# Nanobody mutations at the interface with a Gemmatimonadota heavy metal-binding protein

Target, a heavy metal-binding protein from Gemmatimonadota (possibly a single domain of it): MPRQRIHVQLDGLVAVHAVRAVWTALGAVPGVLSAEVTMQGAVLEVEGDLDRPALDAALDAAGVSVRSIRVEARVLPIL

Starting nanobody (VHH): QVQLQESGGGLVQAGGSLRLSCAAAGRTSSIILMGWFRQAPGKEREFVGTMDLRDGSTYYADSVKGRFIISRDNAKNTVYLQMNSLKPEDTAVYYCAALSGRGDSFGYSFYWGQGTQVTVSS

Modelled complex:
């Protein structure tokens, strides 16, 4: 399965005390393998095609304001 | 830089028990939480439970409270999910998950494994 890297820019800050809620919400995204989350946003690694409605629902459930979402076309094996 | 390896999935009859294992490798000293998610056929992946590796405290989804127990083996960087009183609706792929800190007030890394199938039959 090809992997995709998803860049999410946030229109605000991700509060540290909400990190478990973000972890839980991003865990609902089909194919999610990992995520790096900072004050500027998140970078997700997803196996297969991104389910954009699922990602949108997850970010809404986590209560973050999203400025943009960009799918990076990456063909990278993990080693 | 954390790798997660689940094991222990299989077929079990309703009312039975099964124990899943998840071994963490890599930069394990930065892991704060380890836990479990699951995805039943036709459903979204959902949170099952987590353990804070610093003090051993646990937190569970309401649907599994009292039936599922997370435990650990500190010497092996391994957490377990003991699943008791299993029901057909517990049938799902179970994913190990980890949350690592980055040492600042912001910035976290989230990891999920590839999953292990649990099937509960009548």
């Amino acid at each position: 399965m090809p992997r995709q890297r998803i860049h999410v820019q946030l229109d605000g800050l991700v509060a540290v005390h909400a990190v478990r809620a973000v972890w839980t919400a991003l865990g609902a995204v089909p194919g999610v393998l990992s995520a790096e989350v900072t004050m500027q946003g998140a970078v997700l690694e997803v196996e297969g095609d991104l389910d954009r409605p699922a990602l949108d629902a997850a970010l809404d459930a986590a209560g973050v304001s999203v400025r943009s979402i960009r799918v990076e076309a990456r063909v990278l094996p993990i080693l | 830089q954390v790798q997660l390896q689940e094991s222990g999935g299989g077929l079990v009859q309703a009312g039975g028990s099964l124990r899943l294992s998840c071994a963490a490798a890599g930069r394990t000293s930065s892991i704060i939480l380890m836990g479990w998610f699951r995805q039943a056929p036709g459903k979204e992946r959902e949170f099952v439970g987590t353990m804070d590796l610093r003090d051993g405290s646990t937190y569970y989804a309401d649907s599994v409270k009292g039936r599922f127990i997370i435990s650990r083996d500190n010497a092996k960087n391994t957490v377990y999910l003991q699943m008791n009183s299993l029901k057909p609706e517990d049938t799902a792929v179970y994913y190990c998950a980890a949350l690592s800190g980055r040492g600042d007030s912001f910035g976290y890394s989230f990891y999920w494994g590839q999953g292990t199938q649990v099937t509960v039959s009548s």

The site comprised a target helix bearing V19, R20 and W23, a strand running from L33 to V37, and neighboring loop residues. In the starting design, nanobody framework and CDR residues surrounded target W23, while binder Y108, F110 and W112 formed backbone hydrogen bonds along the strand. Residues are numbered sequentially along each chain, not by an antibody scheme.

All structures and effects on binding came from a prediction model, and are presumably reasonable guesses rather than measurements. Each step mutated the parent, meaning the best design up to that point.

## The helix face and the adjoining strand

Step 1 introduced F110W in CDR3, and the predicted effect was strongly negative. Binder F110 had lain between helix and strand, against target V19, V22, W23, L26, A35 and V37. The variant could not be placed on the target with confidence. The larger indole probably did not fit a hydrophobic pocket that accommodated a phenyl ring.

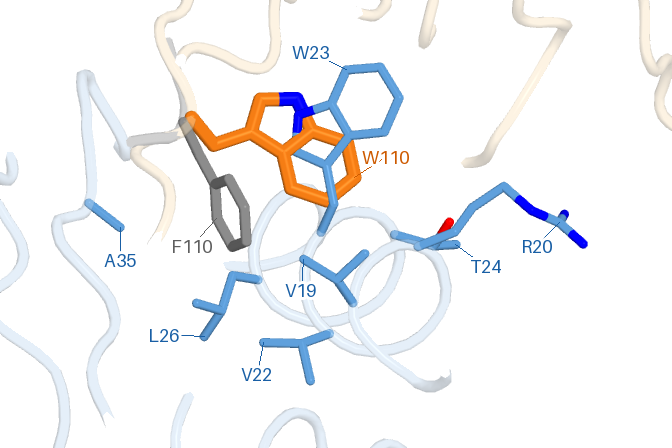
F110W overlaid on the parent's pose near target V19, V22, W23, L26 and A35, with the old side chain in gray, the new one in orange and target residues in blue. Each close-up shows one of several predicted models, with close polar atoms joined by dashes; only those that persist from model to model count as bonds in the text.

In step 2, the CDR3 double mutant S105L/S109R was predicted to bind much more weakly. Binder S105 had made no consistent contact, whereas S109 had hydrogen-bonded to target E36. No reliable binding mode emerged, and the loss could not be assigned to either mutation alone.

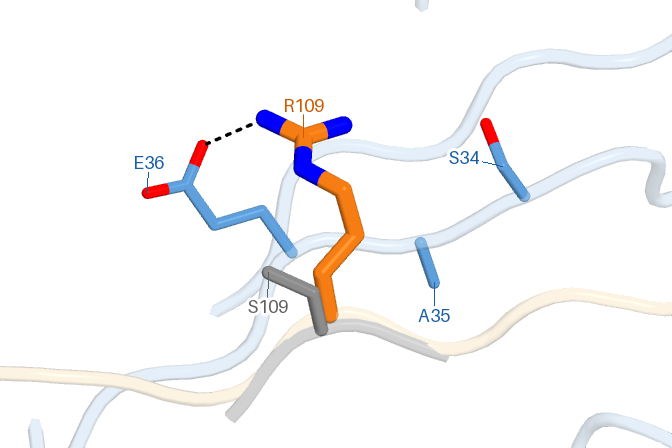
S109R with target S34, A35 and E36.

Y59W, made in CDR2 at step 3, was expected to reduce affinity. The tryptophan rested against target R20, as the tyrosine had. Elsewhere, binder W112 gained contact with target L33, but binder S109 lost its hydrogen bond to target E36 and binder F110 no longer reached target L26. The larger ring may have shifted how the nanobody sat.

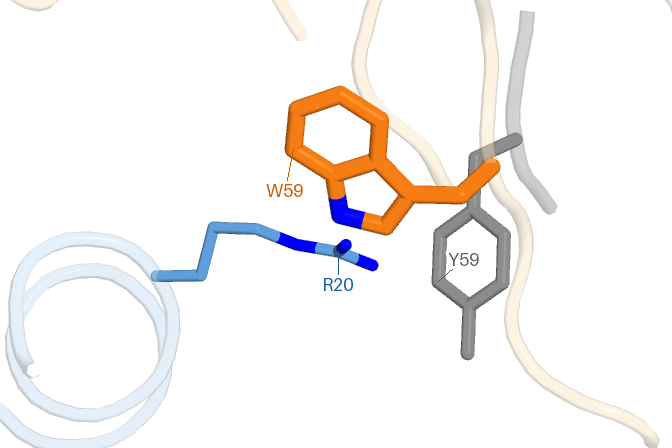
Y59W beside target R20.

Step 4 combined L33Y/G35T in CDR1 and was computed to be highly unfavorable. Binder L33 had leaned on target W23, which G35 only grazed, and the variant had no dependable placement. Both mutations added bulk near that tryptophan, so crowding was plausible, although their separate effects were unknown.

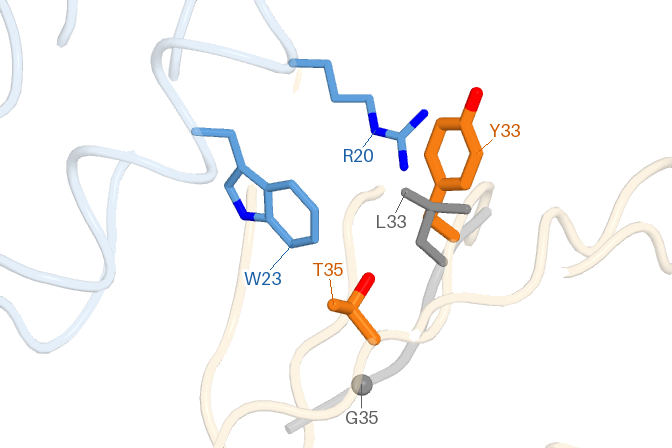
L33Y/G35T with target R20 and W23.

## CDR3 along the target strand

Step 5 applied S109N to the starting design, still the parent, and the variant was predicted to bind far worse. The serine's hydrogen bond to target E36 gave way to an uncertain complex. Asparagine can also donate a hydrogen bond, so the contacts did not readily explain so large a penalty.

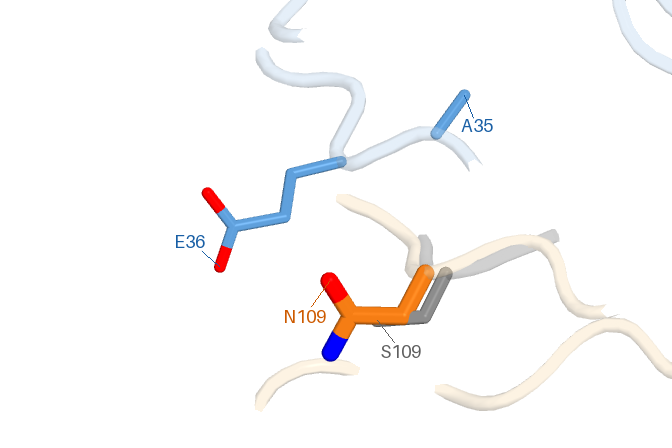
S109N next to target A35 and E36.

For Y108D, in step 6, a large reduction in affinity was expected. Binder Y108 had covered target V16 and V19 while its backbone paired with target V37. With aspartate, the binding orientation was poorly defined. A short, charged side chain was presumably a poor substitute for an aromatic ring over these nonpolar residues.

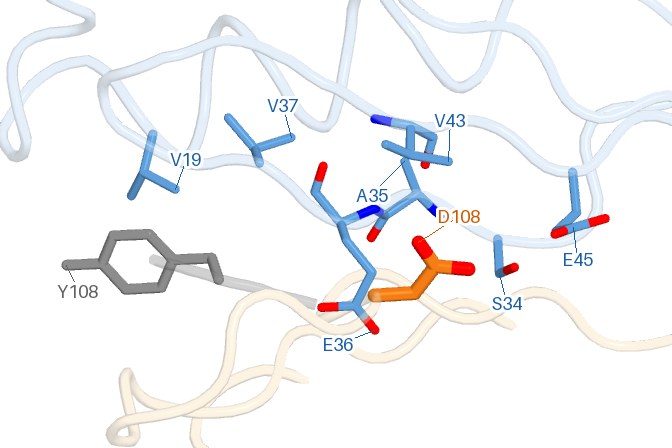
Y108D overlaid on the parent's pose, with target residues including V19, A35, E36 and V37.

Step 7, S105Q, left predicted binding about the same, and the parent was retained. Neither serine nor glutamine engaged the target steadily. The hydrogen bond from binder S109 to target E36 disappeared without evident cost, suggesting that loss of this bond alone did not account for the S109N result.

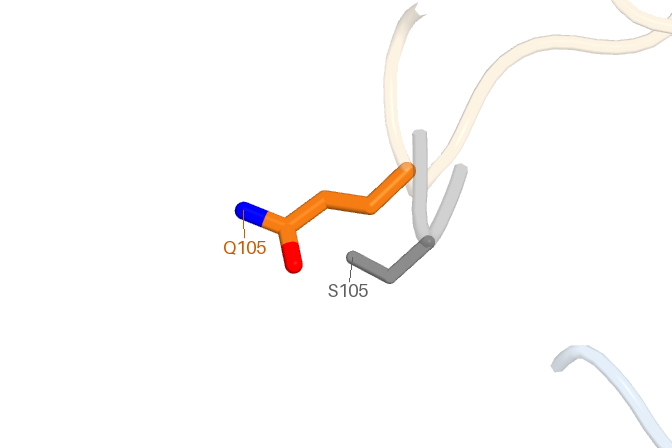
S105Q, with no target residue near enough to be drawn.

The predicted effect of F110Q in step 8 was strongly negative. The parent's phenylalanine had filled the pocket lined by target V19, V22, W23 and L26, with its backbone bonded to target A35; the glutamine variant yielded no trustworthy complex. Together with F110W, this suggested that the pocket selected for both nonpolar character and size.

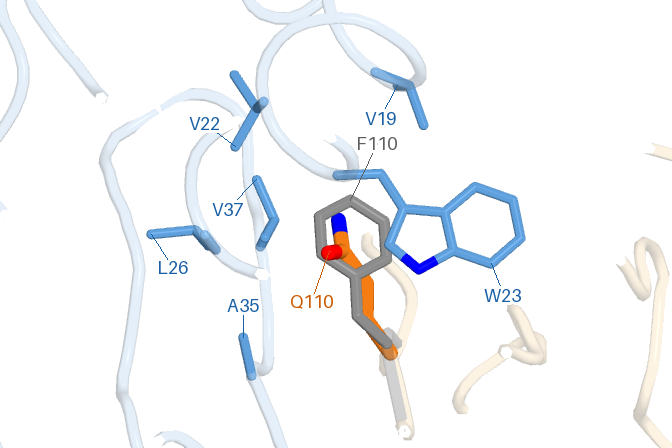
F110Q among target V19, V22, W23, L26, A35 and V37.

## The base of CDR3 near target W23

At step 9, A97V was predicted to bind much more weakly. The methyl group of binder A97 had sat against target W23, and with valine the nanobody found no well-defined position. There was probably too little room beside the indole for a branched side chain.

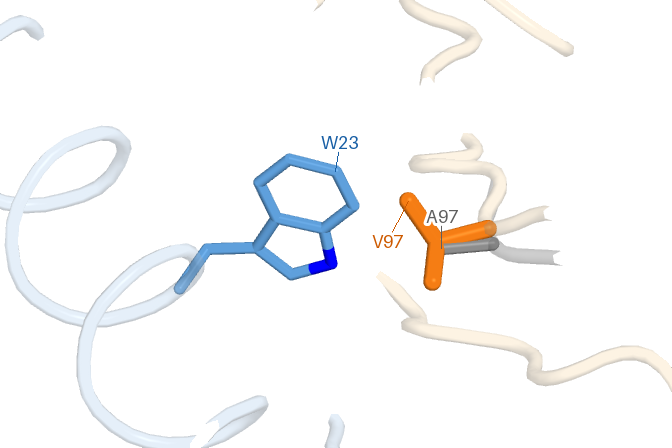
A97V beside target W23.

At step 10, A98Y was predicted to bind more tightly, and it became the parent. Binder A98 had only brushed target W23, whereas Y98 formed a hydrogen bond to it through the backbone. Binder L33 also gained contact with target R20, while binder R45 lost its packing against target G27. Because the new bond used the main chain, the tyrosine may have acted indirectly, by adjusting the base of CDR3.

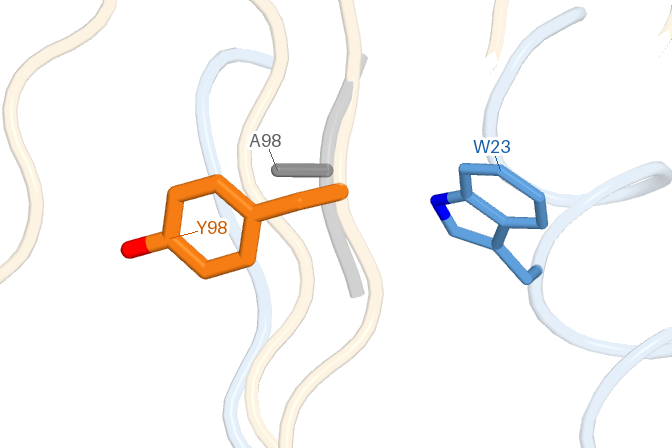
A98Y with target W23.

Step 11 added L99A/S109K, which was computed to be roughly neutral and was not kept. Shortening binder L99 removed its contact with target V19 but preserved that with W23. Binder K109 lay against target E36 in place of the serine's hydrogen bond, and binder R102 gained packing against target E36 and T38. Losses at the helix may have offset gains at the strand, but the mutations were not tested separately.

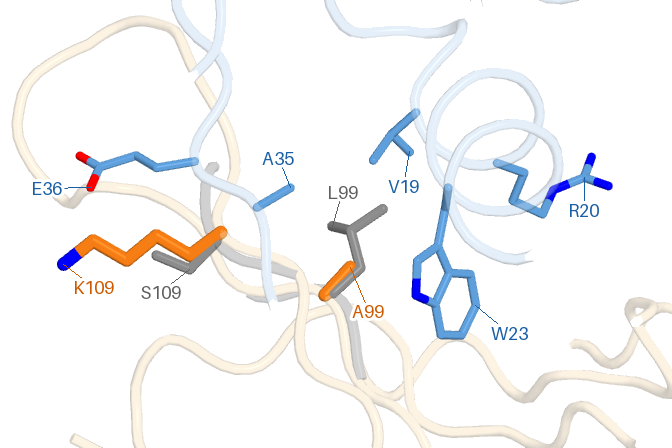
L99A/S109K with target V19, R20, W23, A35 and E36.

L99F, in step 12, was expected to reduce affinity sharply. The leucine had touched both target V19 and W23, but phenylalanine retained only V19. Target W23 also lost its contact with binder T50 and its hydrogen bond with binder Y98, and binder L33 parted from target R20. Binder E44 gained contact with target A28. The rigid ring seemed to have disturbed the cluster around the target tryptophan.

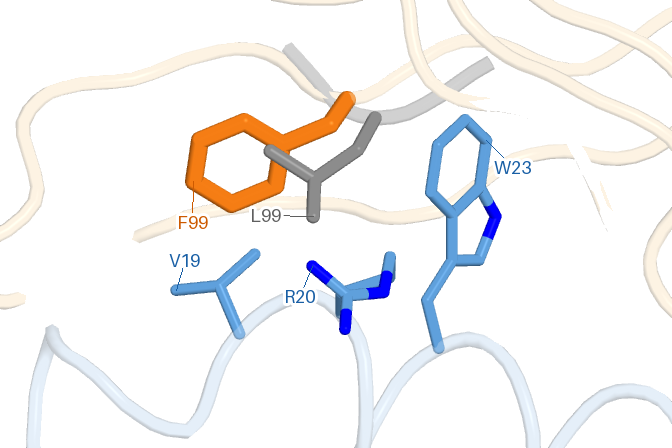
L99F near target V19, R20 and W23.

## CDR3 across the helix, strand and loops

Step 13 tested Y111D on the A98Y parent and was computed to be very unfavorable. Binder Y111 had made only marginal contact with target L33 and S34, yet the variant could not be positioned reliably. Such light contacts did not explain the result. The tyrosine may have supported the binder's own structure between F110 and W112.

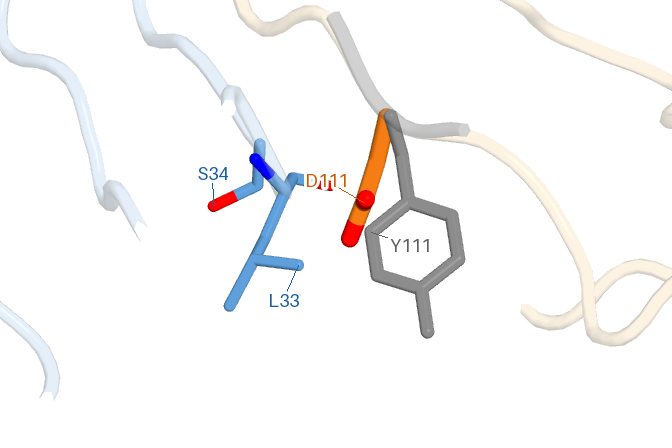
Y111D beside target L33 and S34.

In step 14, Y98V/S109R was expected to enhance affinity, and both mutations were carried forward. Binder V98 preserved the backbone hydrogen bond to target W23, so that bond did not require tyrosine. Binder R109 replaced the serine's hydrogen bond with packing and a salt bridge to target E36, and binder R102 gained packing against target E36 and T38.

Arginine is a natural partner for glutamate, but neither mutation could be credited alone. S109R had also been part of the strongly unfavorable prediction in step 2, so either S105L was responsible there or the arginine's effect depended on its surroundings, including position 98.

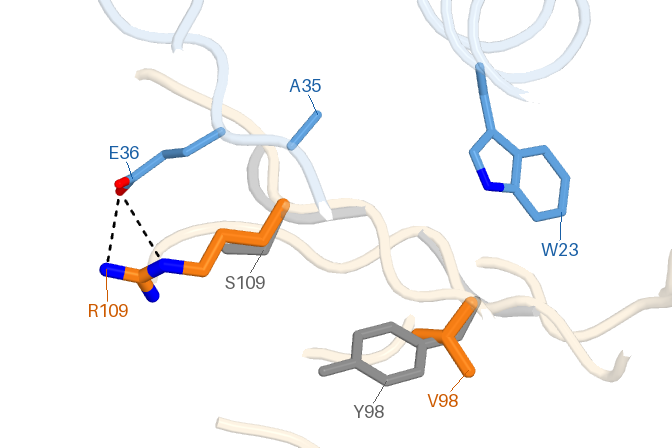
Y98V/S109R with target W23, A35 and E36.

The step 15 variant, V98W/Y111S, was predicted to bind far worse than this new parent. Binder W98 lost the backbone hydrogen bond and scarcely reached target W23. Packing of binder Y111 against target S34 dwindled to a glancing contact with serine, and binder R102 and F106 both parted from target T38. Excess bulk at 98, loss of the ring at 111, or both may have displaced CDR3; a role for 111 would agree with Y111D.

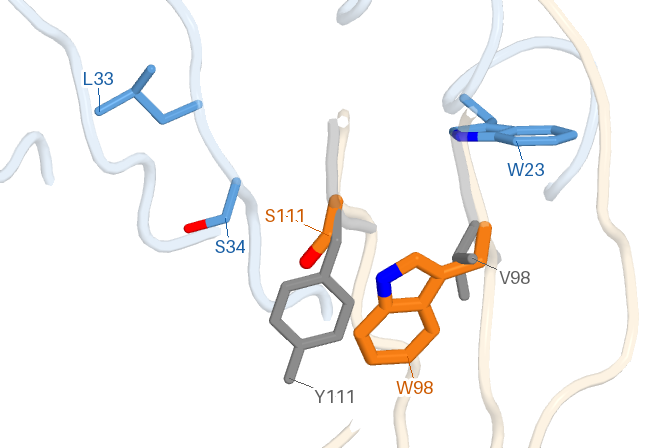
V98W/Y111S with target W23, L33 and S34.

Step 16 introduced F106W in CDR3; the predicted effect was positive, and the mutation was kept. Binder F106 had contacted target L13, T38 and M39. Tryptophan retained these and extended to target V14 and V37, while binder Y108 also gained packing against V37. This largely nonpolar patch apparently had room for a broader ring, unlike the pocket around binder F110.

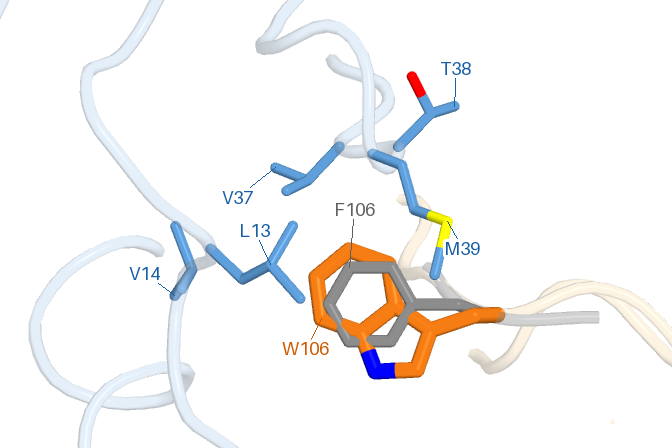
F106W with target L13, V14, V37, T38 and M39.

## The whole interface

The best design came from step 16 and carried A98V/F106W/S109R relative to the starting nanobody. It was predicted to bind far better than the start, with a confidently modelled interface.

Final sequence: QVQLQESGGGLVQAGGSLRLSCAAAGRTSSIILMGWFRQAPGKEREFVGTMDLRDGSTYYADSVKGRFIISRDNAKNTVYLQMNSLKPEDTAVYYCAVLSGRGDSWGYRFYWGQGTQVTVSS

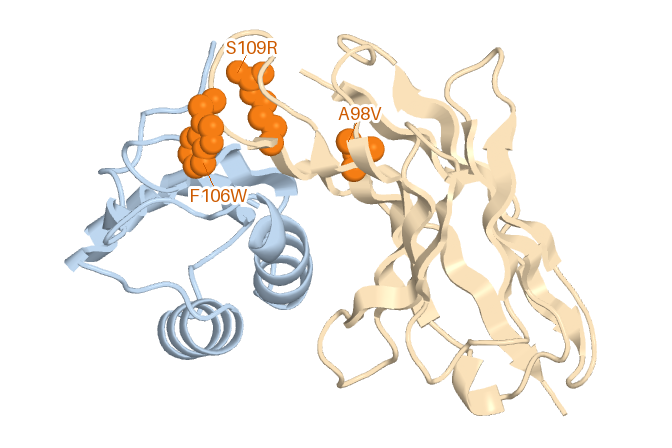
The final complex, with the target in pale blue, the binder in pale orange and the side chains of A98V/F106W/S109R as orange spheres.

The predictions favored a binder that enclosed target W23 and paired with the neighboring strand through the backbones of binder Y108, F110 and W112. Around that tryptophan, they favored a small alanine at binder position 97 and a backbone hydrogen bond from 98, seen with valine or tyrosine, alongside binder L33, F37, T50 and L99. Along the strand, the preferred binder residues were phenylalanine at 110 and tyrosine at 108 and 111. Binder R102 and R109 complemented target E36, although R109 was favorable only in combination with V98, and tryptophan at 106 suited the patch spanning target L13, V14 and M39.

The predictions argued against extra bulk at binder positions 59, 97, 99 and 110, polar or charged replacements for the rings at 108, 110 and 111, and asparagine at 109. They also disfavored the pairs L33Y/G35T, S105L/S109R and V98W/Y111S.